# Recognition of a Streptomyces RICIN domain by a minibinder

A leucine stands out among the small and polar residues on one face of a RICIN domain-containing protein from Streptomyces. This face, built from strands and their adjoining loops, was the site for a helical minibinder of 73 residues. Nothing was measured: all structures and outcomes described here were computed.

Target sequence: MYGGQLSGTRTLTASGKALDDPASSGTSGTQLITWTPHGGPNQQWQLTLNGDGGYTMVNGASKLCADVAGGATTAGAAVVQATCTGRDSQRWQLTALGAGRYSVANKNSALLLTTASAADGAQVTQQTADGSAYQQWQVV

Starting binder sequence: QRLSEEEKRRIYDEIYEAVFERLGPSSPEAIELQRLYPEAWRTGSSGLYAREFRRARRLLRRAGLRAARRRLQ

Predicted starting complex, target first:
């Protein structure tokens, strides 16, 4: 649903693991991972609705924006945190899939936020839609 | 009268939710919609929304979801 329903401080989980700034890194360019949820600020994301109907996602620890490395449009490119600039690679469409799950698509590439596995420390990339649970995010 | 971009997005979300509930997010139809909708959003193209609209209507018809399809008419 649109209309700012997802705005606020959120945890995004895929396969039971939370989108995470590893070790609460403050560094622009740090690749995001998924990790066992623990509620810390490095796993909390401030979602703000943009005028285009998508969201900016700001990490609670680093205050950096979820982005794609180098603004890449290729599948497999790393999802990172970066200085917030408002660019399209920092804008995300969250689309309901039912049962509280969402796909999370990058505006610049149209590719989906995807974790590599259910293991702690799994790297997050953008990928073509493949129907896997690794691209299906609960937003709480 | 014409639908605003926000109204189109709302309708597309309802269509996607209905398809995903009926066929599952891993079905070929649901995967195709998950590829098409972000492209439509990325480009903002009314023509792409029209194509996506027609495909969603066809998918709903196959799945028997007449009530949701009525919102596309």

In the starting model, that leucine, target L97, lay against binder F20 and Q34. The binder's third helix crossed the site, with I31 at the target's A129–G131 loop and W41 and R42 near target K107. At each step a script made substitutions in the binder, and the variant was compared with the incumbent, the best design up to that point.

## Step 1: R9L and P38R

With R9L and P38R, the binder was predicted to hold the target far less firmly. R9, in the first helix, had touched target Y2, while P38, in the third, had rested on target A105 and A110. The variant could not be placed reliably. A long, charged arginine may fit poorly where compact proline met the alanines, although R9L could also have contributed.

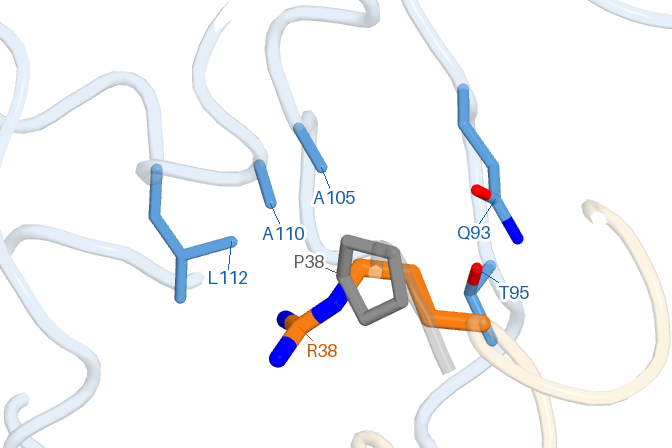
P38R near target A105 and A110, with the old side chain in gray, the new one in orange and target residues in blue. In every panel, a dashed line is a polar contact in that particular model; the text goes by what most predictions agree on, which may be fewer bonds.

## Step 2: R10K and Y37D

Within the binder, R10K and Y37D sharply decreased the computed affinity. R10 had no steady partner on the target, but Y37, in the third helix, had lain across target Q93 and T95. No dependable pose emerged. The likelier cause was Y37D, which replaced a broad ring with a short carboxylate that is costly to shield from water.

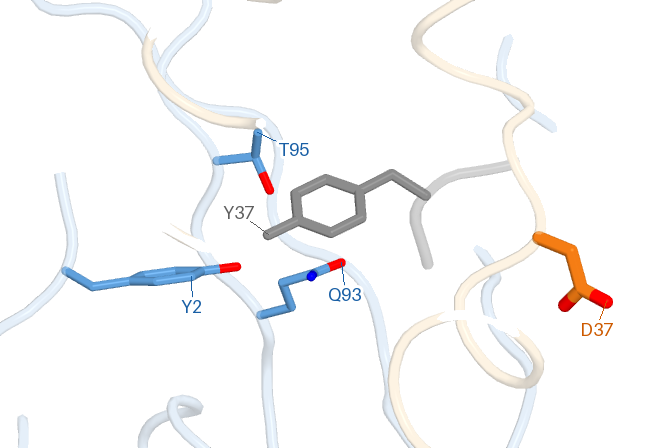
Y37D near target Q93 and T95, overlaid on the earlier design's pose.

## Step 3: D13P and E52S

As far as predicted binding went, D13P and E52S were beneficial. D13, at the start of the second helix, had grazed target M1 and Y2; proline made no steady contact. Binder position 52, in the fourth helix, stayed clear of the target. Elsewhere, binder S26 gained a hydrogen bond to target Q136, E21 reached target G98, and R35 packed on target A129. Proline often suits a helix's first turn and may have adjusted the fold, but neither substitution was tested alone. Both entered the incumbent.

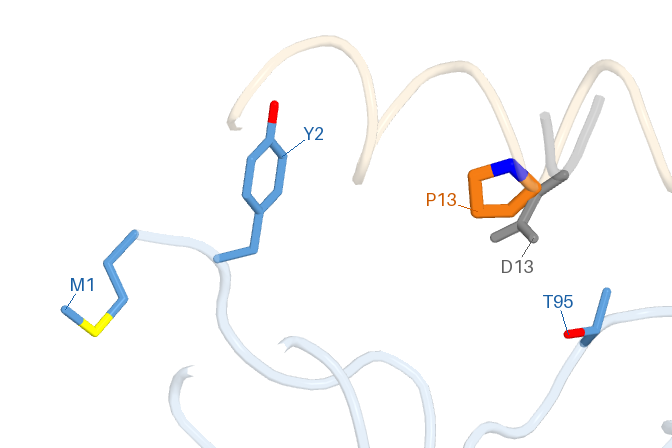
D13P with target M1, Y2 and T95.

## Step 4: P25T and Y37H

For modelled binding, P25T and Y37H were strongly detrimental. P25, in the loop before the third helix, had touched target L97 and Q136, and Y37 had covered target Q93 and T95. The variant's position was uncertain. Threonine may have loosened the loop, while histidine offered a smaller, more polar ring than tyrosine.

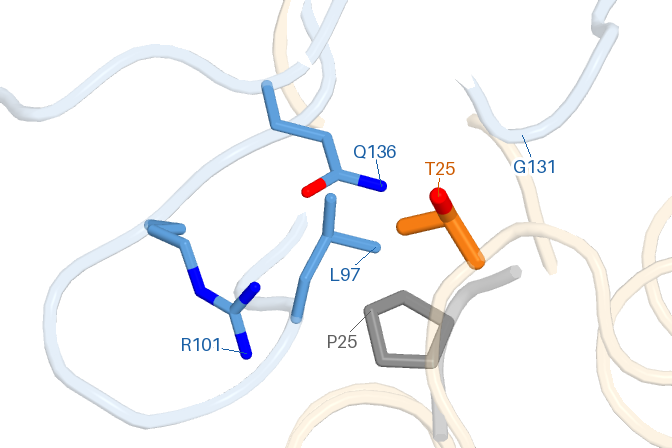
P25T near target L97 and Q136, overlaid on the earlier design's pose.

## Step 5: F20M and R35L

The binder was changed by F20M and R35L, and a large impairment of binding was predicted. F20, in the second helix, had packed against target L97. R35, in the third, had lain along target T128 and A129 and hydrogen-bonded to the A129 backbone. No convincing complex formed in the model. Leucine's side chain cannot donate that bond, and methionine lacks a rigid ring, so either loss could have mattered.

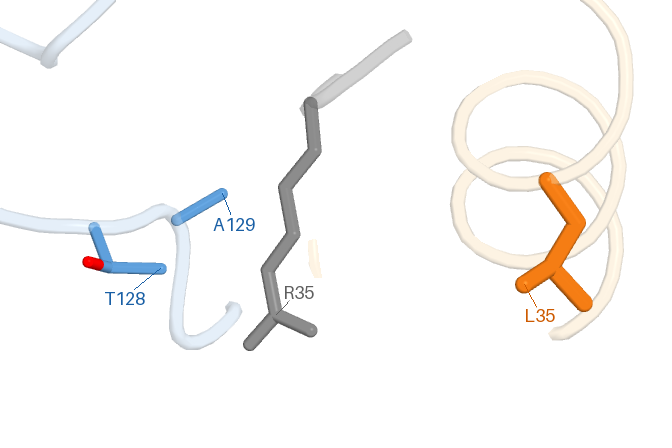
R35L near target T128 and A129, overlaid on the earlier design's pose.

## Step 6: Q34H and R42K

With Q34H and R42K, the modelled binder held the target much more weakly. Both sites lay in the third helix, Q34 against target L97 and R42 along the target's K107–A110 stretch. The variant found no reliable pose. Lysine preserved the charge but not arginine's flat guanidinium group, and histidine put a stiff ring in place of a flexible amide. Either change of shape may have spoiled the fit.

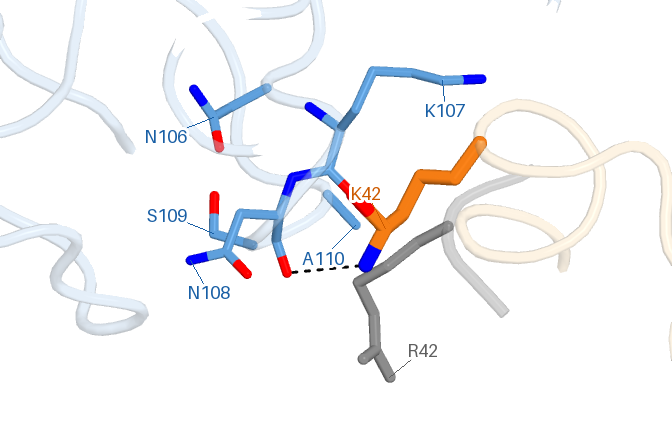
R42K with target residues N106 to A110.

## Step 7: E17R and F20Q

The E17R and F20Q substitutions greatly decreased the binder's predicted affinity. These neighbours on the second helix had contacted target A96 and L97, respectively. The new arrangement could not be established. Glutamine would give the leucine a more polar partner than phenylalanine did, a plausible penalty, but the charge reversal at binder position 17 may have shared the blame.

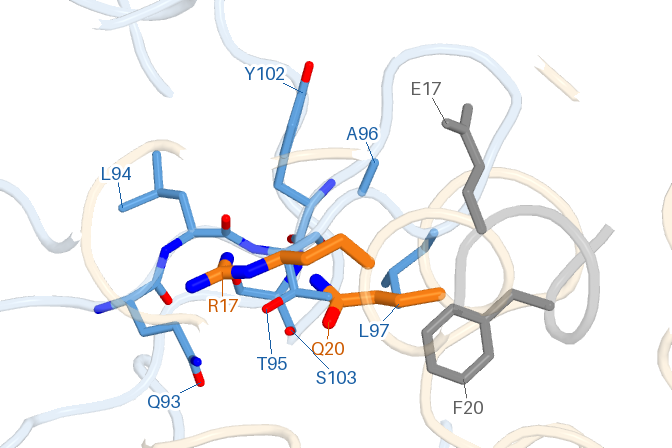
E17R and F20Q near target A96 and L97, overlaid on the earlier design's pose.

## Step 8: Y12R and A18E

As far as binding the target went, Y12R and A18E were computed to be beneficial. Neither position 12, in the loop before the second helix, nor position 18, within that helix, made steady target contact before or after. The contacts therefore did not explain the gain. Both substitutions were carried forward.

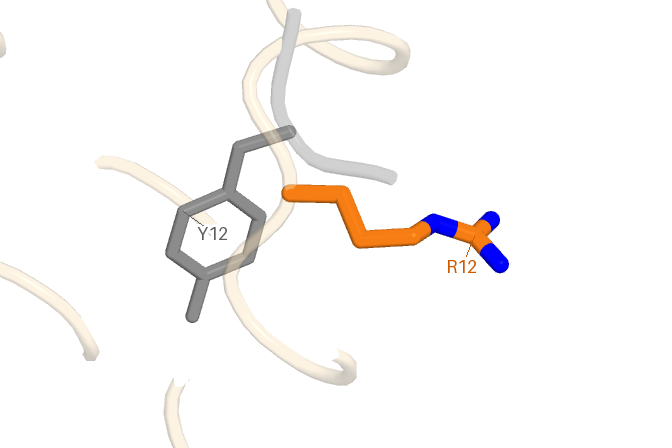
Y12R, with no target residue close enough to be drawn.

## Step 9: W41Y

For binding to the target, W41Y was predicted to be detrimental. The third-helix tryptophan had packed against target D52, G54, R91, W92, Q93 and K107 and hydrogen-bonded to the D52 backbone. Tyrosine still hydrogen-bonded to D52, though no longer to its backbone, and lost R91 and W92. Binder E39 also left target A110. This lone substitution suggested that a single ring could not fill the space that the indole's fused rings occupied.

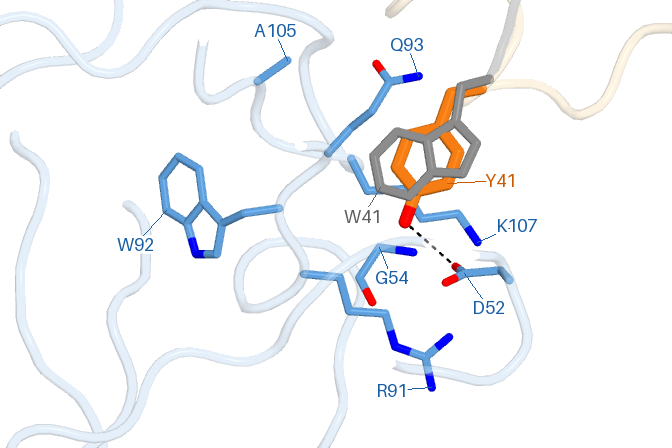
W41Y with target D52, G54, R91, W92, Q93 and K107.

## Step 10: Q34M and R42Q

The binder received Q34M and R42Q, and what followed in the model was a severe impairment of binding. Q34 had adjoined target L97, and R42 had run along target K107, N108 and S109. No trustworthy pose remained. Methionine is ordinarily a reasonable partner for leucine, which cast suspicion on the shorter, uncharged residue at position 42, without isolating it.

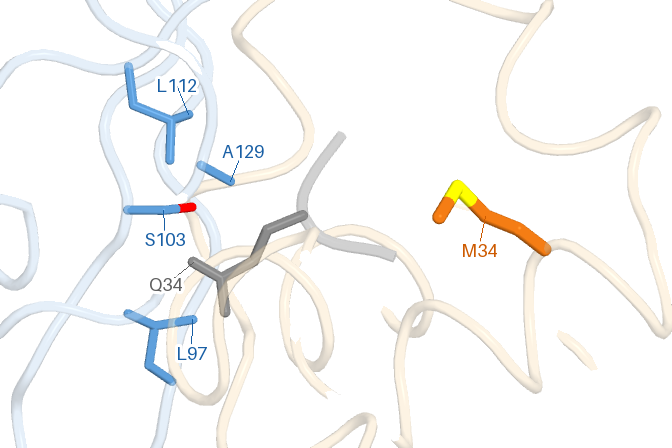
Q34M near target L97 and S103, overlaid on the earlier design's pose.

## Step 11: E21L and W41E

With E21L and W41E, the binder was expected to grip the target far less firmly. E21, in the second helix, had only brushed target G98, whereas W41 had been lodged between target D52 and the R91–Q93 segment. The variant could not be positioned with confidence. Glutamate removed the aromatic surface and would bring negative charge near target D52, making W41E the more plausible cause.

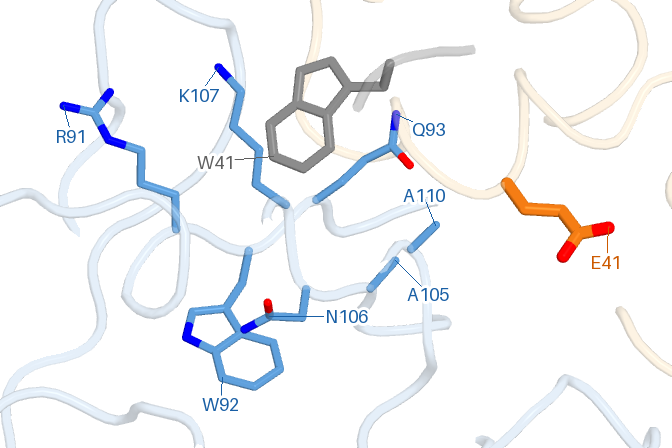
W41E near target R91, W92, Q93 and K107, overlaid on the earlier design's pose.

## Step 12: P25Q and I31T

Within the binder, P25Q and I31T markedly lowered the predicted affinity. P25 had touched target L97, and I31, in the third helix, had rested on target A129, D130 and G131. The resulting pose was unreliable. Threonine kept isoleucine's branching but offered less hydrocarbon to this loop, while glutamine gave up proline's restraint on the binder backbone. Their effects could not be separated.

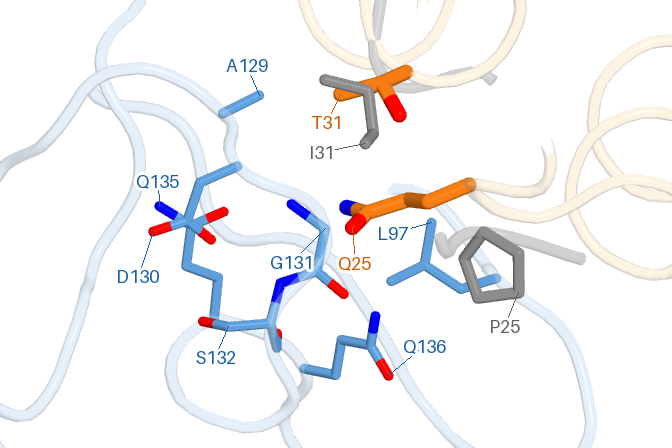
P25Q and I31T near target L97 and A129 to G131, overlaid on the earlier design's pose.

## Step 13: R10L

As far as modelled binding went, R10L was beneficial. Neither arginine nor leucine at this first-helix position made steady contact with the target. The gain belonged to this substitution alone, yet the contacts offered no reason for it; better packing within the binder was one possibility. Leucine joined the incumbent.

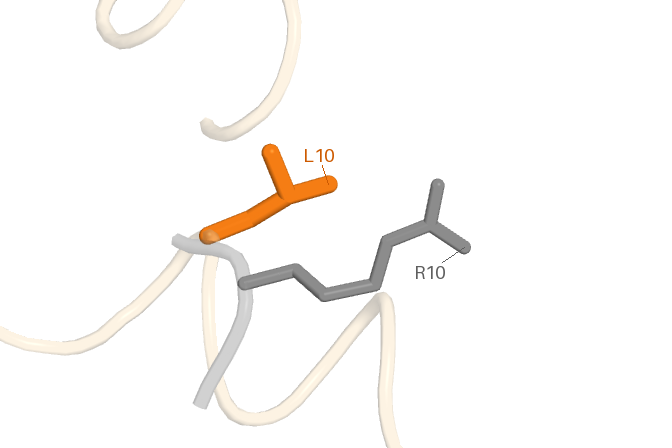
R10L, with the old binder overlaid on the new pose and no target residue close enough to be drawn.

## Step 14: I31N and R42K

For predicted binding, I31N and R42K were highly detrimental. I31 had covered the target's A129–G131 loop and R42 its K107–A110 stretch, so both ends of the third helix's footprint changed together. The model settled on no clear pose. Polar asparagine may have been a poor cover for the loop, and lysine may not have reproduced arginine's packing.

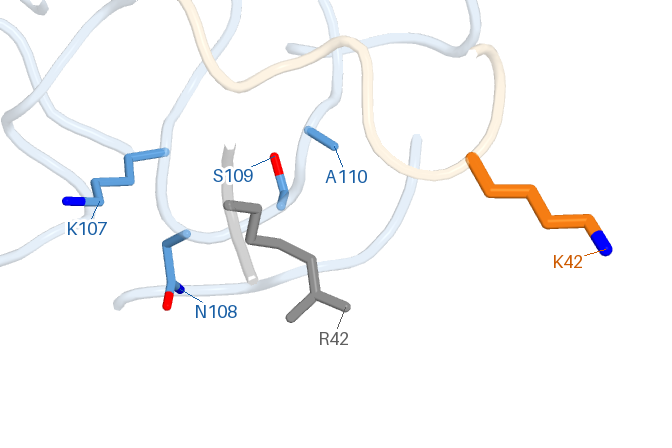
R42K near target K107 to A110, overlaid on the earlier design's pose.

## Step 15: R35F and R42W

The binder was changed by R35F and R42W, and computed binding was greatly impaired. R35 had touched target T128 and hydrogen-bonded to the A129 backbone, while R42 had followed target K107–A110. No credible pose was obtained. Bulky aromatic groups may be ill suited to these largely polar loops, and phenylalanine's side chain could not supply the hydrogen bond.

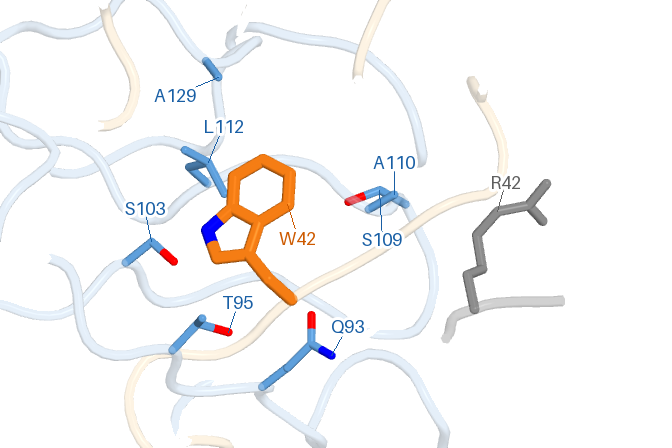
R42W with target S109, A110 and L112, overlaid on the earlier design's pose.

## Step 16: E17A

With E17A, the binder was predicted to hold the target less firmly. In the incumbent, this second-helix glutamate packed on target A96 and hydrogen-bonded to its backbone. Alanine scarcely reached A96, and a new contact between binder P13 and target Y2 did not compensate. The result suggested that glutamate's length and its ability to accept a hydrogen bond were useful along this strand.

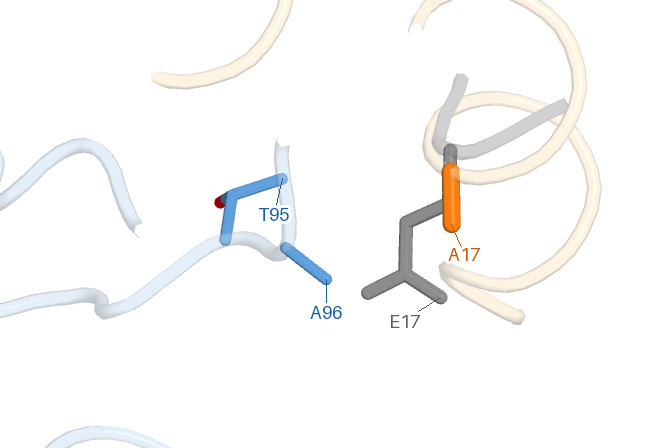
E17A with target T95 and A96.

## Step 17: R12A and W41F

The R12A and W41F substitutions substantially decreased the binder's computed affinity. R12 had grazed target Y2, and alanine made no steady contact. F41 retained much of the tryptophan's packing and made a backbone hydrogen bond with target K107, but lost target R91 and the bond to the D52 backbone. Binder E17 also lost its bond to target A96. The missing indole NH offered a likely explanation, although R12A may have added to the cost.

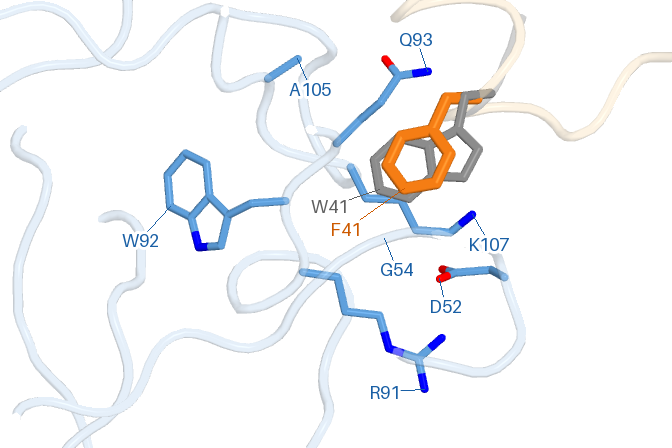
W41F with target D52, R91, W92, Q93 and K107.

## Step 18: K8A and E17A

As far as predicted binding went, K8A and E17A were very detrimental. Alanine at position 17 again gave up the hydrogen bond to target A96 and most of the packing there. Position 8, in the first helix, had no steady target contact with either side chain. The pair fared worse than E17A alone, suggesting an added cost from K8A that the contacts did not explain.

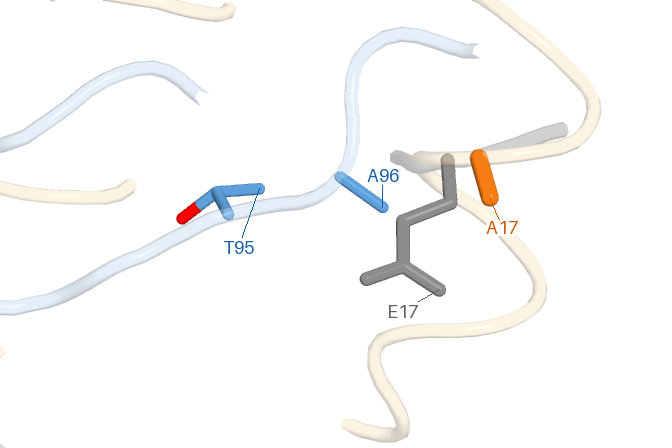
E17A in the K8A variant, with target T95 and A96.

## Step 19: S26T and R42Q

For binding to the target, S26T and R42Q were modelled as strongly detrimental. S26, in the loop before the third helix, had hydrogen-bonded to target Q136 and the G131 backbone, and R42 had packed along target K107–A110. The variant had no well-defined pose. Threonine kept the hydroxyl, but its methyl group may have crowded G131; glutamine's shorter reach was an equally possible cause.

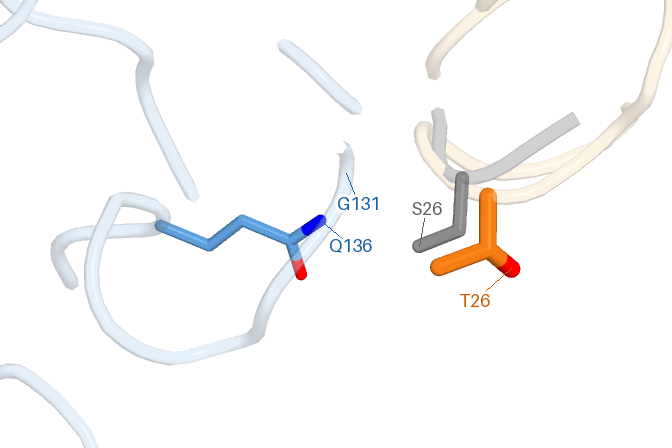
S26T near target G131 and Q136, overlaid on the earlier design's pose.

## The resulting design

The best design was the incumbent from step 13, carrying R10L, Y12R, D13P, A18E and E52S. It was predicted to bind far better than the starting binder, with a confidently modelled interface.

Final binder sequence: QRLSEEEKRLIRPEIYEEVFERLGPSSPEAIELQRLYPEAWRTGSSGLYARSFRRARRLLRRAGLRAARRRLQ

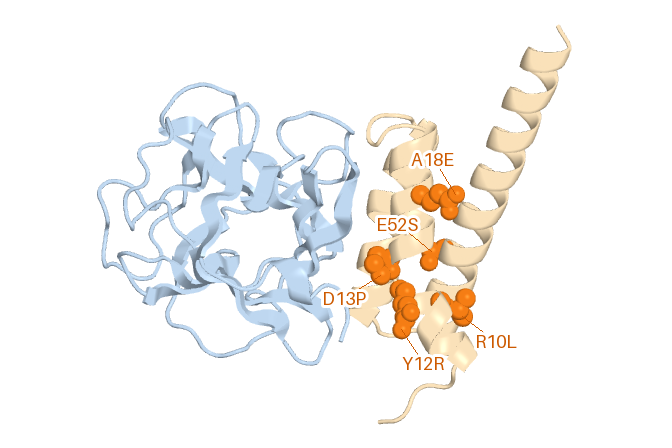
The final complex, with the target in pale blue, the binder in pale orange and side chains that differ from the start as orange spheres.

## What the target wants from a binder

The predictions favored tryptophan at binder position 41, reaching target R91 and W92 while bonding to the D52 backbone, and glutamate at position 17, bonding to the backbone of target A96. Single substitutions supported both preferences.

Evidence for the other interface positions came from paired substitutions and was less specific. The favored arrangement surrounded target L97 with binder F20, P25 and Q34, laid aromatic Y37 over target Q93 and T95, and set compact P38 against target A105 and A110. At the target's T128–G131 loop, it used the binder's small S26 hydroxyl, nonpolar I31 and hydrogen-bonding R35. Binder R42 followed target K107–A110, and every variant replacing it fared far worse, though always with a second substitution.

The predictions argued against shrinking the aromatic residues, making the nonpolar contacts polar, removing side chains that bond to the target's backbone, or assuming that lysine can stand in for arginine. They favored keeping this contact surface intact and varying positions outside it or at its margin, where all the retained substitutions lay.